Designing a minibinder for the FtsQ POTRA domain

The starting design is an 84-residue helical minibinder that rests its first and third helices against the POTRA domain of FtsQ, a cell division protein from Bartonella bacilliformis. All the structures and binding effects described here come from computation, and none has been measured.

Target sequence: FLVTHVDMSGNKRMMEQDILKVLGLDEYPSMISFDIDKARFILEQQPWVRLADVQKIYPDRLRISLVER

Starting design: SRYLQLMQQMALQEGEEELLKAGKKLGLSKKESKKFIKKFKKNARKVVKEKRPKTPQALMEIITDQYNKLLKKMKKYARKKANQ

Computed backbone of the complex, before any changes:
Amino acid sequence: FLVTHVDMSGNKRMMEQDILKVLGLDEYPSMISFDIDKARFILEQQPWVRLADVQKIYPDRLRISLVER
Amino acid sequence: SRYLQLMQQMALQEGEEELLKAGKKLGLSKKESKKFIKKFKKNARKVVKEKRPKTPQALMEIITDQYNKLLKKMKKYARKKANQ
């Protein structure tokens, strides 16, 4: 069960492709092993991100919500 | 259901493959990793039988939770071994 769909919101300045690459989501990682807490932490370290939320929607989707600075 | 049983089998196999990858990255032998994988499968099957999940979401949450529990134990083991 791979991550094949990403629903993204709140990204105004960051391009969706840049977010996917930062999280390695362009490599279709496992829905089982993908670490959503680490993903949230990585996103919140980005210059333009104040808050991030990452949720799994099984079997193959992530939802990513950002609040930019 | 037969669909959920097939999904369980596929998810357990994927969890095994992910634990093997994690063990390799942590410097564990394949034999060491297999001990954690065996426990992962045993625990996941037990919890699935107890909870009888009726949706793909509920089934995947159980298996992923059991994966994360064994990954945490595997990381702890690797950390202690490295500190010897």

On the binder's helix 1, M7, M10 and A11 gather around the target's F1. The binder's E14 lies against target F1 and I32, and hydrogen-bonds to S30 and the F1 backbone. One turn along, binder E18 meets target S30 and S33, hydrogen-bonding to the latter.

On helix 3, the binder's Q57, M60 and E61 surround the target's Y58, with Q57 bonding to its backbone and M60 also reaching target F1 and I32. Binder T64 touches target I32 and hydrogen-bonds to Y58, while binder Y67 covers target I32 and S33. Each step edits the working design, meaning the best design so far, and is compared with it.

1. The edit is P to I at position 56, in helix 3, and it is predicted to enhance affinity. The proline has no lasting contact with the target, whereas the isoleucine reaches the target's F1 and P59. A branched hydrocarbon suits these two nonpolar rings, and the added contact probably outweighs the loss of the hydrogen bond from binder Q57 to the backbone of target Y58. I56 joins the working design.

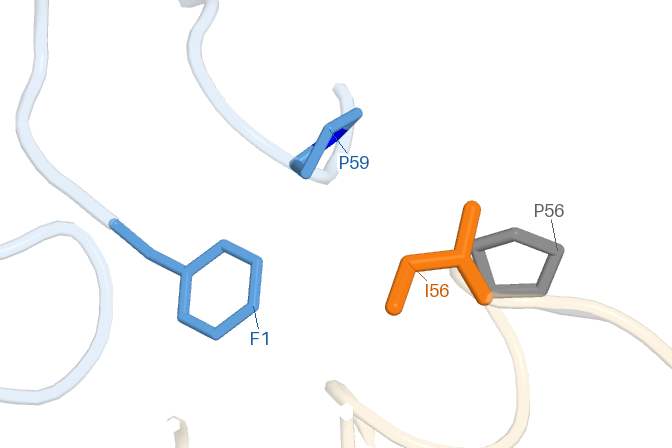
P to I at binder position 56, with the old side chain in gray, the new one in orange and the target's F1 and P59 in blue. The close-ups each come from a single predicted structure, whose polar contacts are dashed; only those that persist from model to model count as bonds in the text.

2. This step changes M to W at position 60, also in helix 3, and modelled binding is impaired. In the working design the methionine touches target F1 and Y58. Tryptophan keeps both and adds I32 and P59, while binder E14 gains bonds to the backbone of target M31 and I32. However, the binder's A11 and I56 both lose target F1, with I56 picking up Y58. The rigid indole may crowd its neighbors where a flexible methionine fits among them, so more contacts need not mean a better fit. M60 stays.

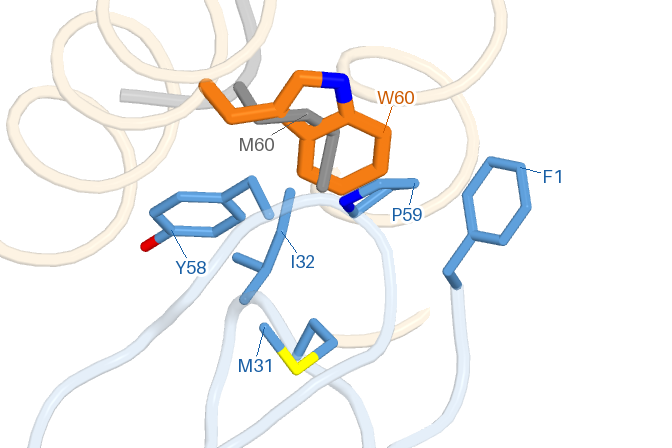
M to W at binder position 60, shown with target F1, M31, I32, Y58 and P59.

3. With Y to I at position 67, further along helix 3, predicted binding comes out far worse than for the working design. The tyrosine lies across target I32 and S33, but isoleucine only grazes I32. Helix 1 suffers too: binder E14 stops packing against target F1, and binder E18 loses its contact with S30 and its hydrogen bond to S33. New bonds from binder Q57 to the target backbone do not compensate. Isoleucine is probably too short to cover this loop as the ring does, and Y67 is kept.

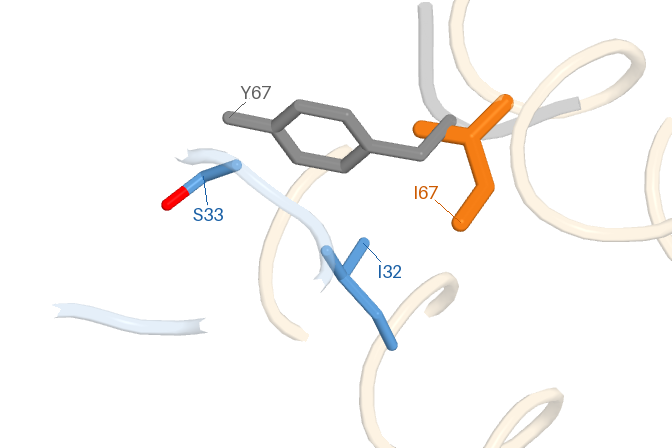
Y to I at binder position 67, beside target I32 and S33.

4. For E to R at position 14, in helix 1, the model estimates greatly diminished binding. Glutamate nestles against target F1, S30 and I32, hydrogen-bonding to S30 and the F1 backbone. Arginine retains only the I32 contact, and binder I56 also comes away from target F1. A carboxylate accepts hydrogen bonds, whereas arginine's longer, positively charged side chain donates them, which suggests that this site calls for an acceptor. E14 remains.

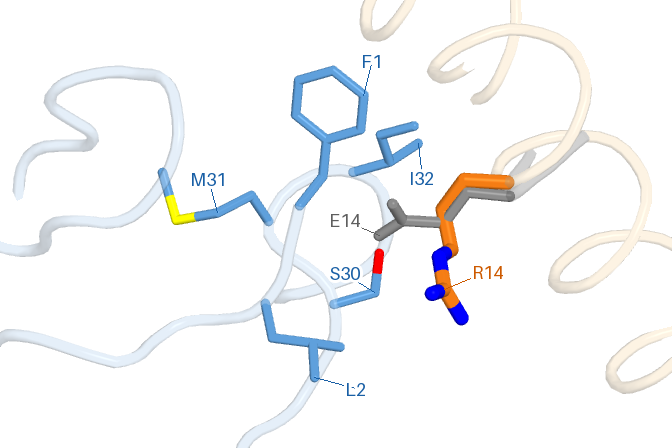
E to R at binder position 14, with target F1, L2, S30, M31 and I32.

5. Placing Y to Q at position 67 in the working design shifts computed binding sharply for the worse. Glutamine still rests on target I32 but misses S33. Elsewhere, binder I56 loses target F1, and binder Q57 regains its bond to the Y58 backbone. Touching I32 is apparently not enough, and a slim polar chain seems a poor substitute for a broad aromatic face. The tyrosine stays.

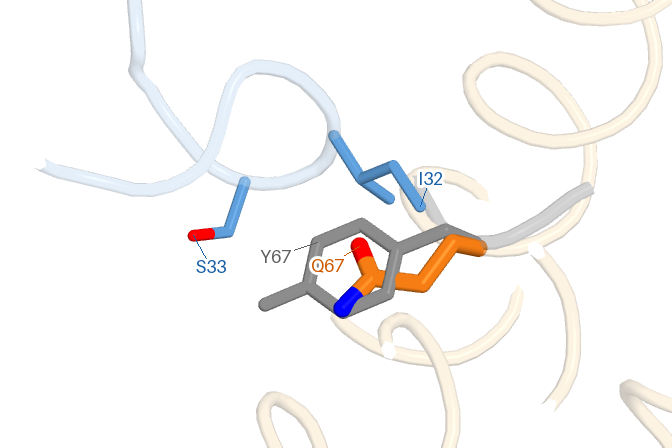
Y to Q at binder position 67, next to the target's I32 and S33.

6. Versus the working design, the variant with E to V at position 18 is predicted to be the weaker binder. This helix 1 glutamate touches target S30 and S33 and hydrogen-bonds to S33. Valine keeps some contact with S33, but it falls short of S30 and its side chain cannot form the bond. The two serines offer hydroxyl groups, so a polar partner with some reach likely suits them better. The edit is dropped.

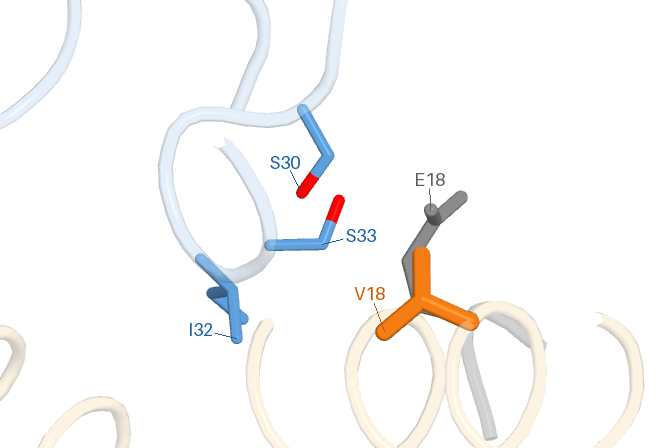
E to V at binder position 18, with target S30, I32 and S33.

7. The edit is M to R at position 7, in helix 1, and the prediction marks it as affinity-reducing. Both side chains lie against the target's F1 and nothing else changes, so the contacts do not explain the result. One possibility is that a charged group is costly to draw out of water at this spot. The working design keeps M7.

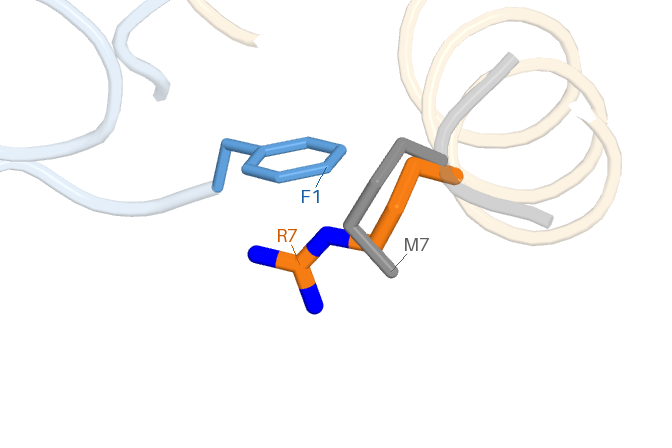
M to R at binder position 7, beside target F1.

8. This step pairs M to L at position 10 with I to K at position 56, and in terms of predicted binding the variant is impaired. On helix 1, leucine touches target F1 as methionine does. On helix 3, lysine gives up the isoleucine's contacts with target F1 and P59 and finds no stable replacement, though binder Q57 gains bonds to the backbone of target K56 and Y58. The lost nonpolar contact is the likelier cause, in keeping with step 1, but the two edits are not tested apart. Neither is kept.

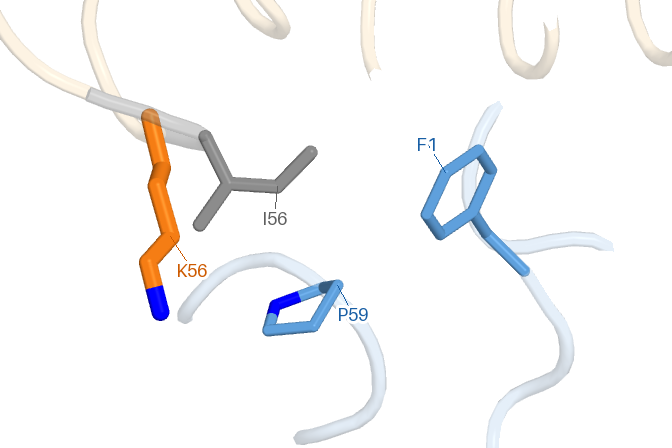
I to K at binder position 56, with the target's F1 and P59.

9. Compared with the working design, Y to N at position 67 registers as far worse in modelled binding. Asparagine contacts target I32 but not S33, and a regained bond from binder Q57 to the target's Y58 backbone does not rescue it. Isoleucine, glutamine and asparagine differ in shape and polarity, yet all lose S33 and all fare badly. The likely lesson is that this position needs to span both target residues. Y67 is retained.

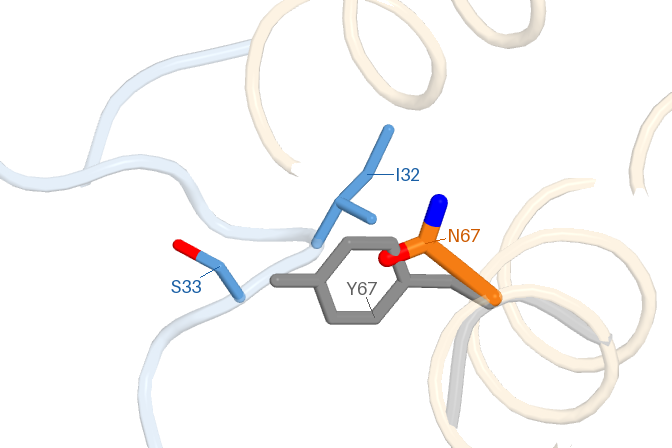
Y to N at binder position 67, shown against target I32 and S33.

10. The model estimates that E to N at position 14 diminishes binding. Asparagine preserves the hydrogen bond to target S30 and the contact with I32. It loses the backbone bond to F1 and the packing against F1 and S30, and binder I56 slips off target F1 as well. A shorter, neutral acceptor seems to do part of the glutamate's job, which may be why the penalty is milder than with arginine. E14 stays in place.

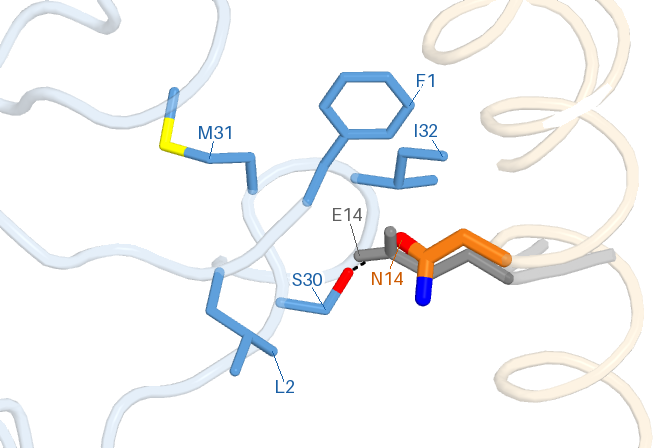
E to N at binder position 14, among target F1, L2, S30, M31 and I32.

11. Two helix 1 edits, M to Y at position 10 and G to V at position 15, together shift the working design's predicted binding unfavorably. Tyrosine maintains the contact with target F1, and valine settles against target I32, which glycine hardly reaches. Binder Q57 gains backbone bonds to target K56 and Y58, but binder E18 loses target S30 and binder I56 loses target F1. The extra bulk may disturb how the helices sit, though neither edit can be blamed alone. Both are set aside.

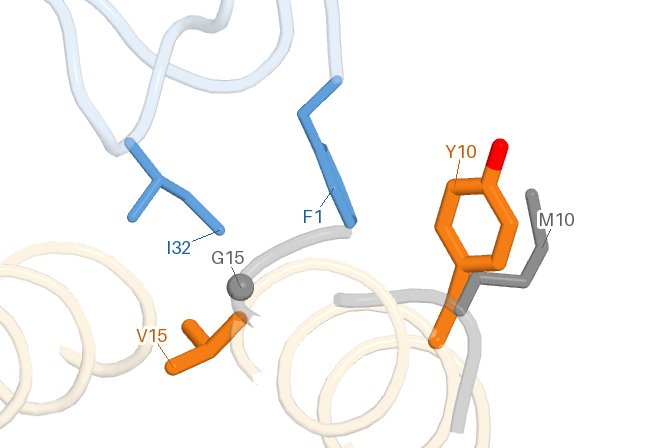
M to Y at binder position 10 and G to V at position 15, with target F1 and I32.

12. Against the working design, the variant with A to F at position 11 and A to P at position 58 is expected to be the stronger binder. On helix 1, alanine touches only target F1, while phenylalanine reaches F1, I32 and Y58. Binder E14 adds hydrogen bonds to the backbone of target M31 and I32, and binder E18 now meets I32, although binder I56 loses target F1. Binder position 58, in helix 3, makes no sustained target contact before or after. An aromatic ring filling the space among three hydrophobic side chains is the natural explanation, but the proline could contribute by altering its helix. Both edits are carried forward.

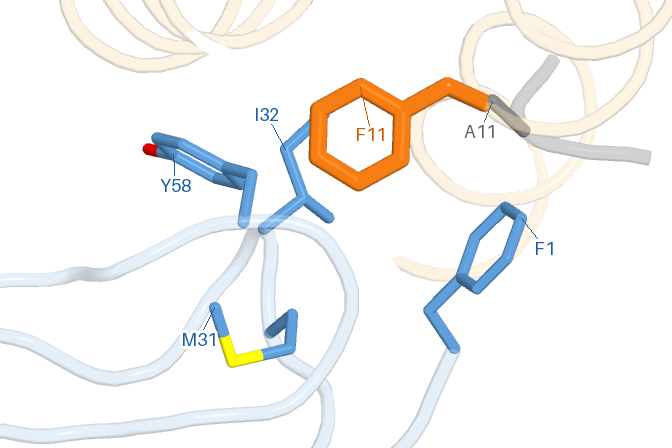
A to F at binder position 11, with target F1, M31, I32 and Y58.

13. The edits are M to Q at position 7 and E to K at position 14, and the pair is computed to reduce affinity. Glutamine only brushes target F1. Lysine makes glancing contact with target F1 and I32 and forms none of the glutamate's hydrogen bonds, either to S30 or to the backbone of F1, M31 and I32. Binder I56 also loses a contact it now has with target Y58. The edits cannot be separated, but losing the acceptor at position 14 would fit steps 4 and 10. Neither is adopted.

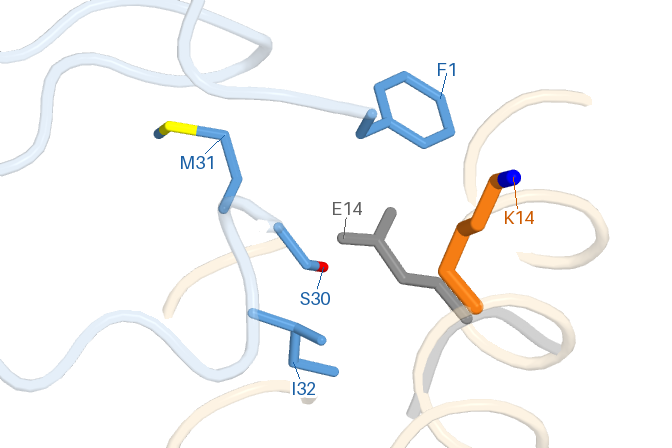
E to K at binder position 14, beside target F1, S30, M31 and I32.

14. This step changes T to N at position 64, in helix 3, and modelled binding is improved. Threonine touches target I32 and hydrogen-bonds to Y58. Asparagine does both, and it also packs against Y58 and bonds to target K56 and the I32 backbone. Its amide reaches further than the threonine hydroxyl and has separate donor and acceptor groups, which probably lets it bridge the target's I32 loop and the strand carrying K56. N64 enters the working design.

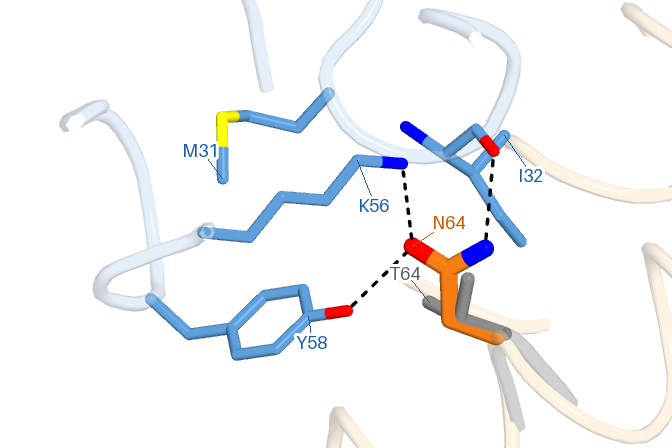
T to N at binder position 64, with target M31, I32, K56 and Y58.

15. With M to V at position 7, predicted binding is about equivalent to that of the working design. The shorter valine scarcely reaches target F1. Binder I56 loses target Y58, and binder Q57 loses a bond to the backbone of target K56. Close packing from position 7 therefore seems dispensable, at least with the binder's F11 present, and the penalty in step 7 may reflect arginine's charge or size. With nothing gained, M7 stays.

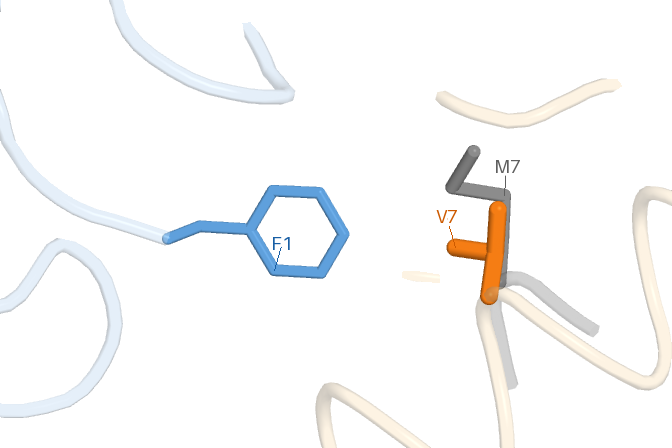
M to V at binder position 7, next to the target's F1.

16. For N to I at position 64, the model estimates a large drop in binding. Isoleucine still lies against target I32 and Y58, but the hydrogen bonds to K56, Y58 and the I32 backbone are gone. The effect spreads to helix 1, where binder F11 loses target Y58 and binder E14 loses its backbone bonds to target M31 and I32. Since threonine also hydrogen-bonds here and asparagine does so more extensively, the position appears to reward polar bonding over nonpolar packing alone. N64 is kept.

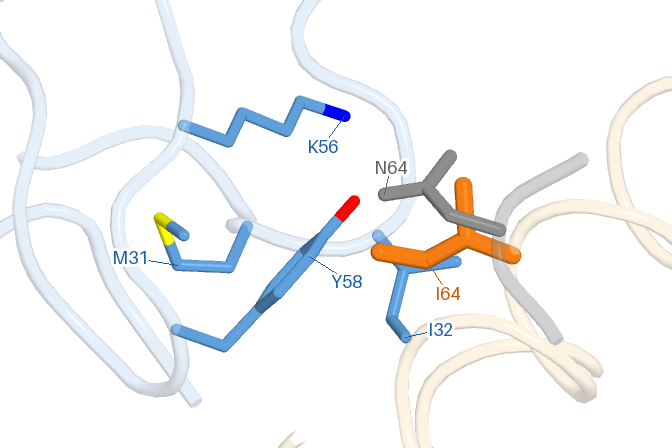
N to I at binder position 64, shown with target M31, I32, K56 and Y58.

17. Placed in the working design, F to H at position 11 shifts predicted binding unfavorably. Histidine holds on to target I32 and Y58 but loses F1, while binder I56 trades target Y58 for P59. The smaller, more polar ring is probably a poorer match for this hydrophobic cluster. F11 remains.

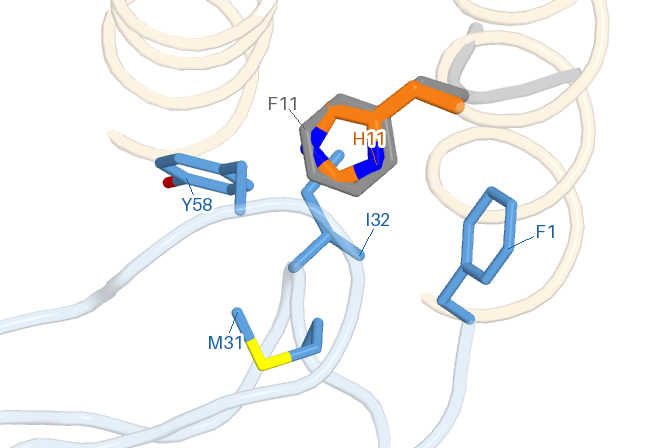
F to H at binder position 11, among target F1, M31, I32 and Y58.

The best design overall is the one from step 14. It carries A to F at position 11, P to I at position 56, A to P at position 58 and T to N at position 64. It is predicted to bind far better than the starting design, and its interface is modelled with confidence.

Final design: SRYLQLMQQMFLQEGEEELLKAGKKLGLSKKESKKFIKKFKKNARKVVKEKRPKTIQPLMEIINDQYNKLLKKMKKYARKKANQ

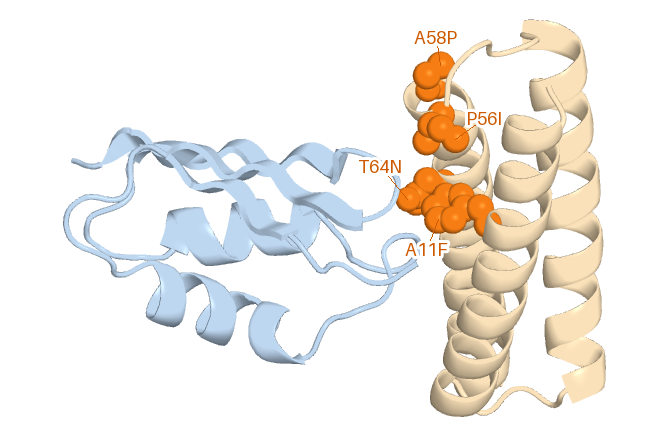
The whole final complex, with the target in pale blue, the binder in pale orange and the side chains that differ from the start as orange spheres.

For this target, the predictions favor a binder that covers the hydrophobic group of F1, I32 and Y58 while hydrogen-bonding to the serines and backbone beside it. On the binder, the preferred cover is a nonpolar aromatic at position 11, a hydrophobic residue such as isoleucine at 56, a flexible methionine at 60 and a tyrosine at 67 broad enough to span target I32 and S33. The preferred polar partners are glutamate at 14 for the target backbone and S30, glutamate at 18 for S33, and asparagine at 64 to link target I32, K56 and Y58. Binder position 7 accepts either methionine or valine, and the separate effects of positions 10, 15 and 58 remain unresolved.

The predictions argue against smaller, nonaromatic side chains at binder position 67, a positive charge or a shorter side chain at 14, and nonpolar replacements at 18 or 64. They also disfavor tryptophan at 60, histidine at 11 and arginine at 7.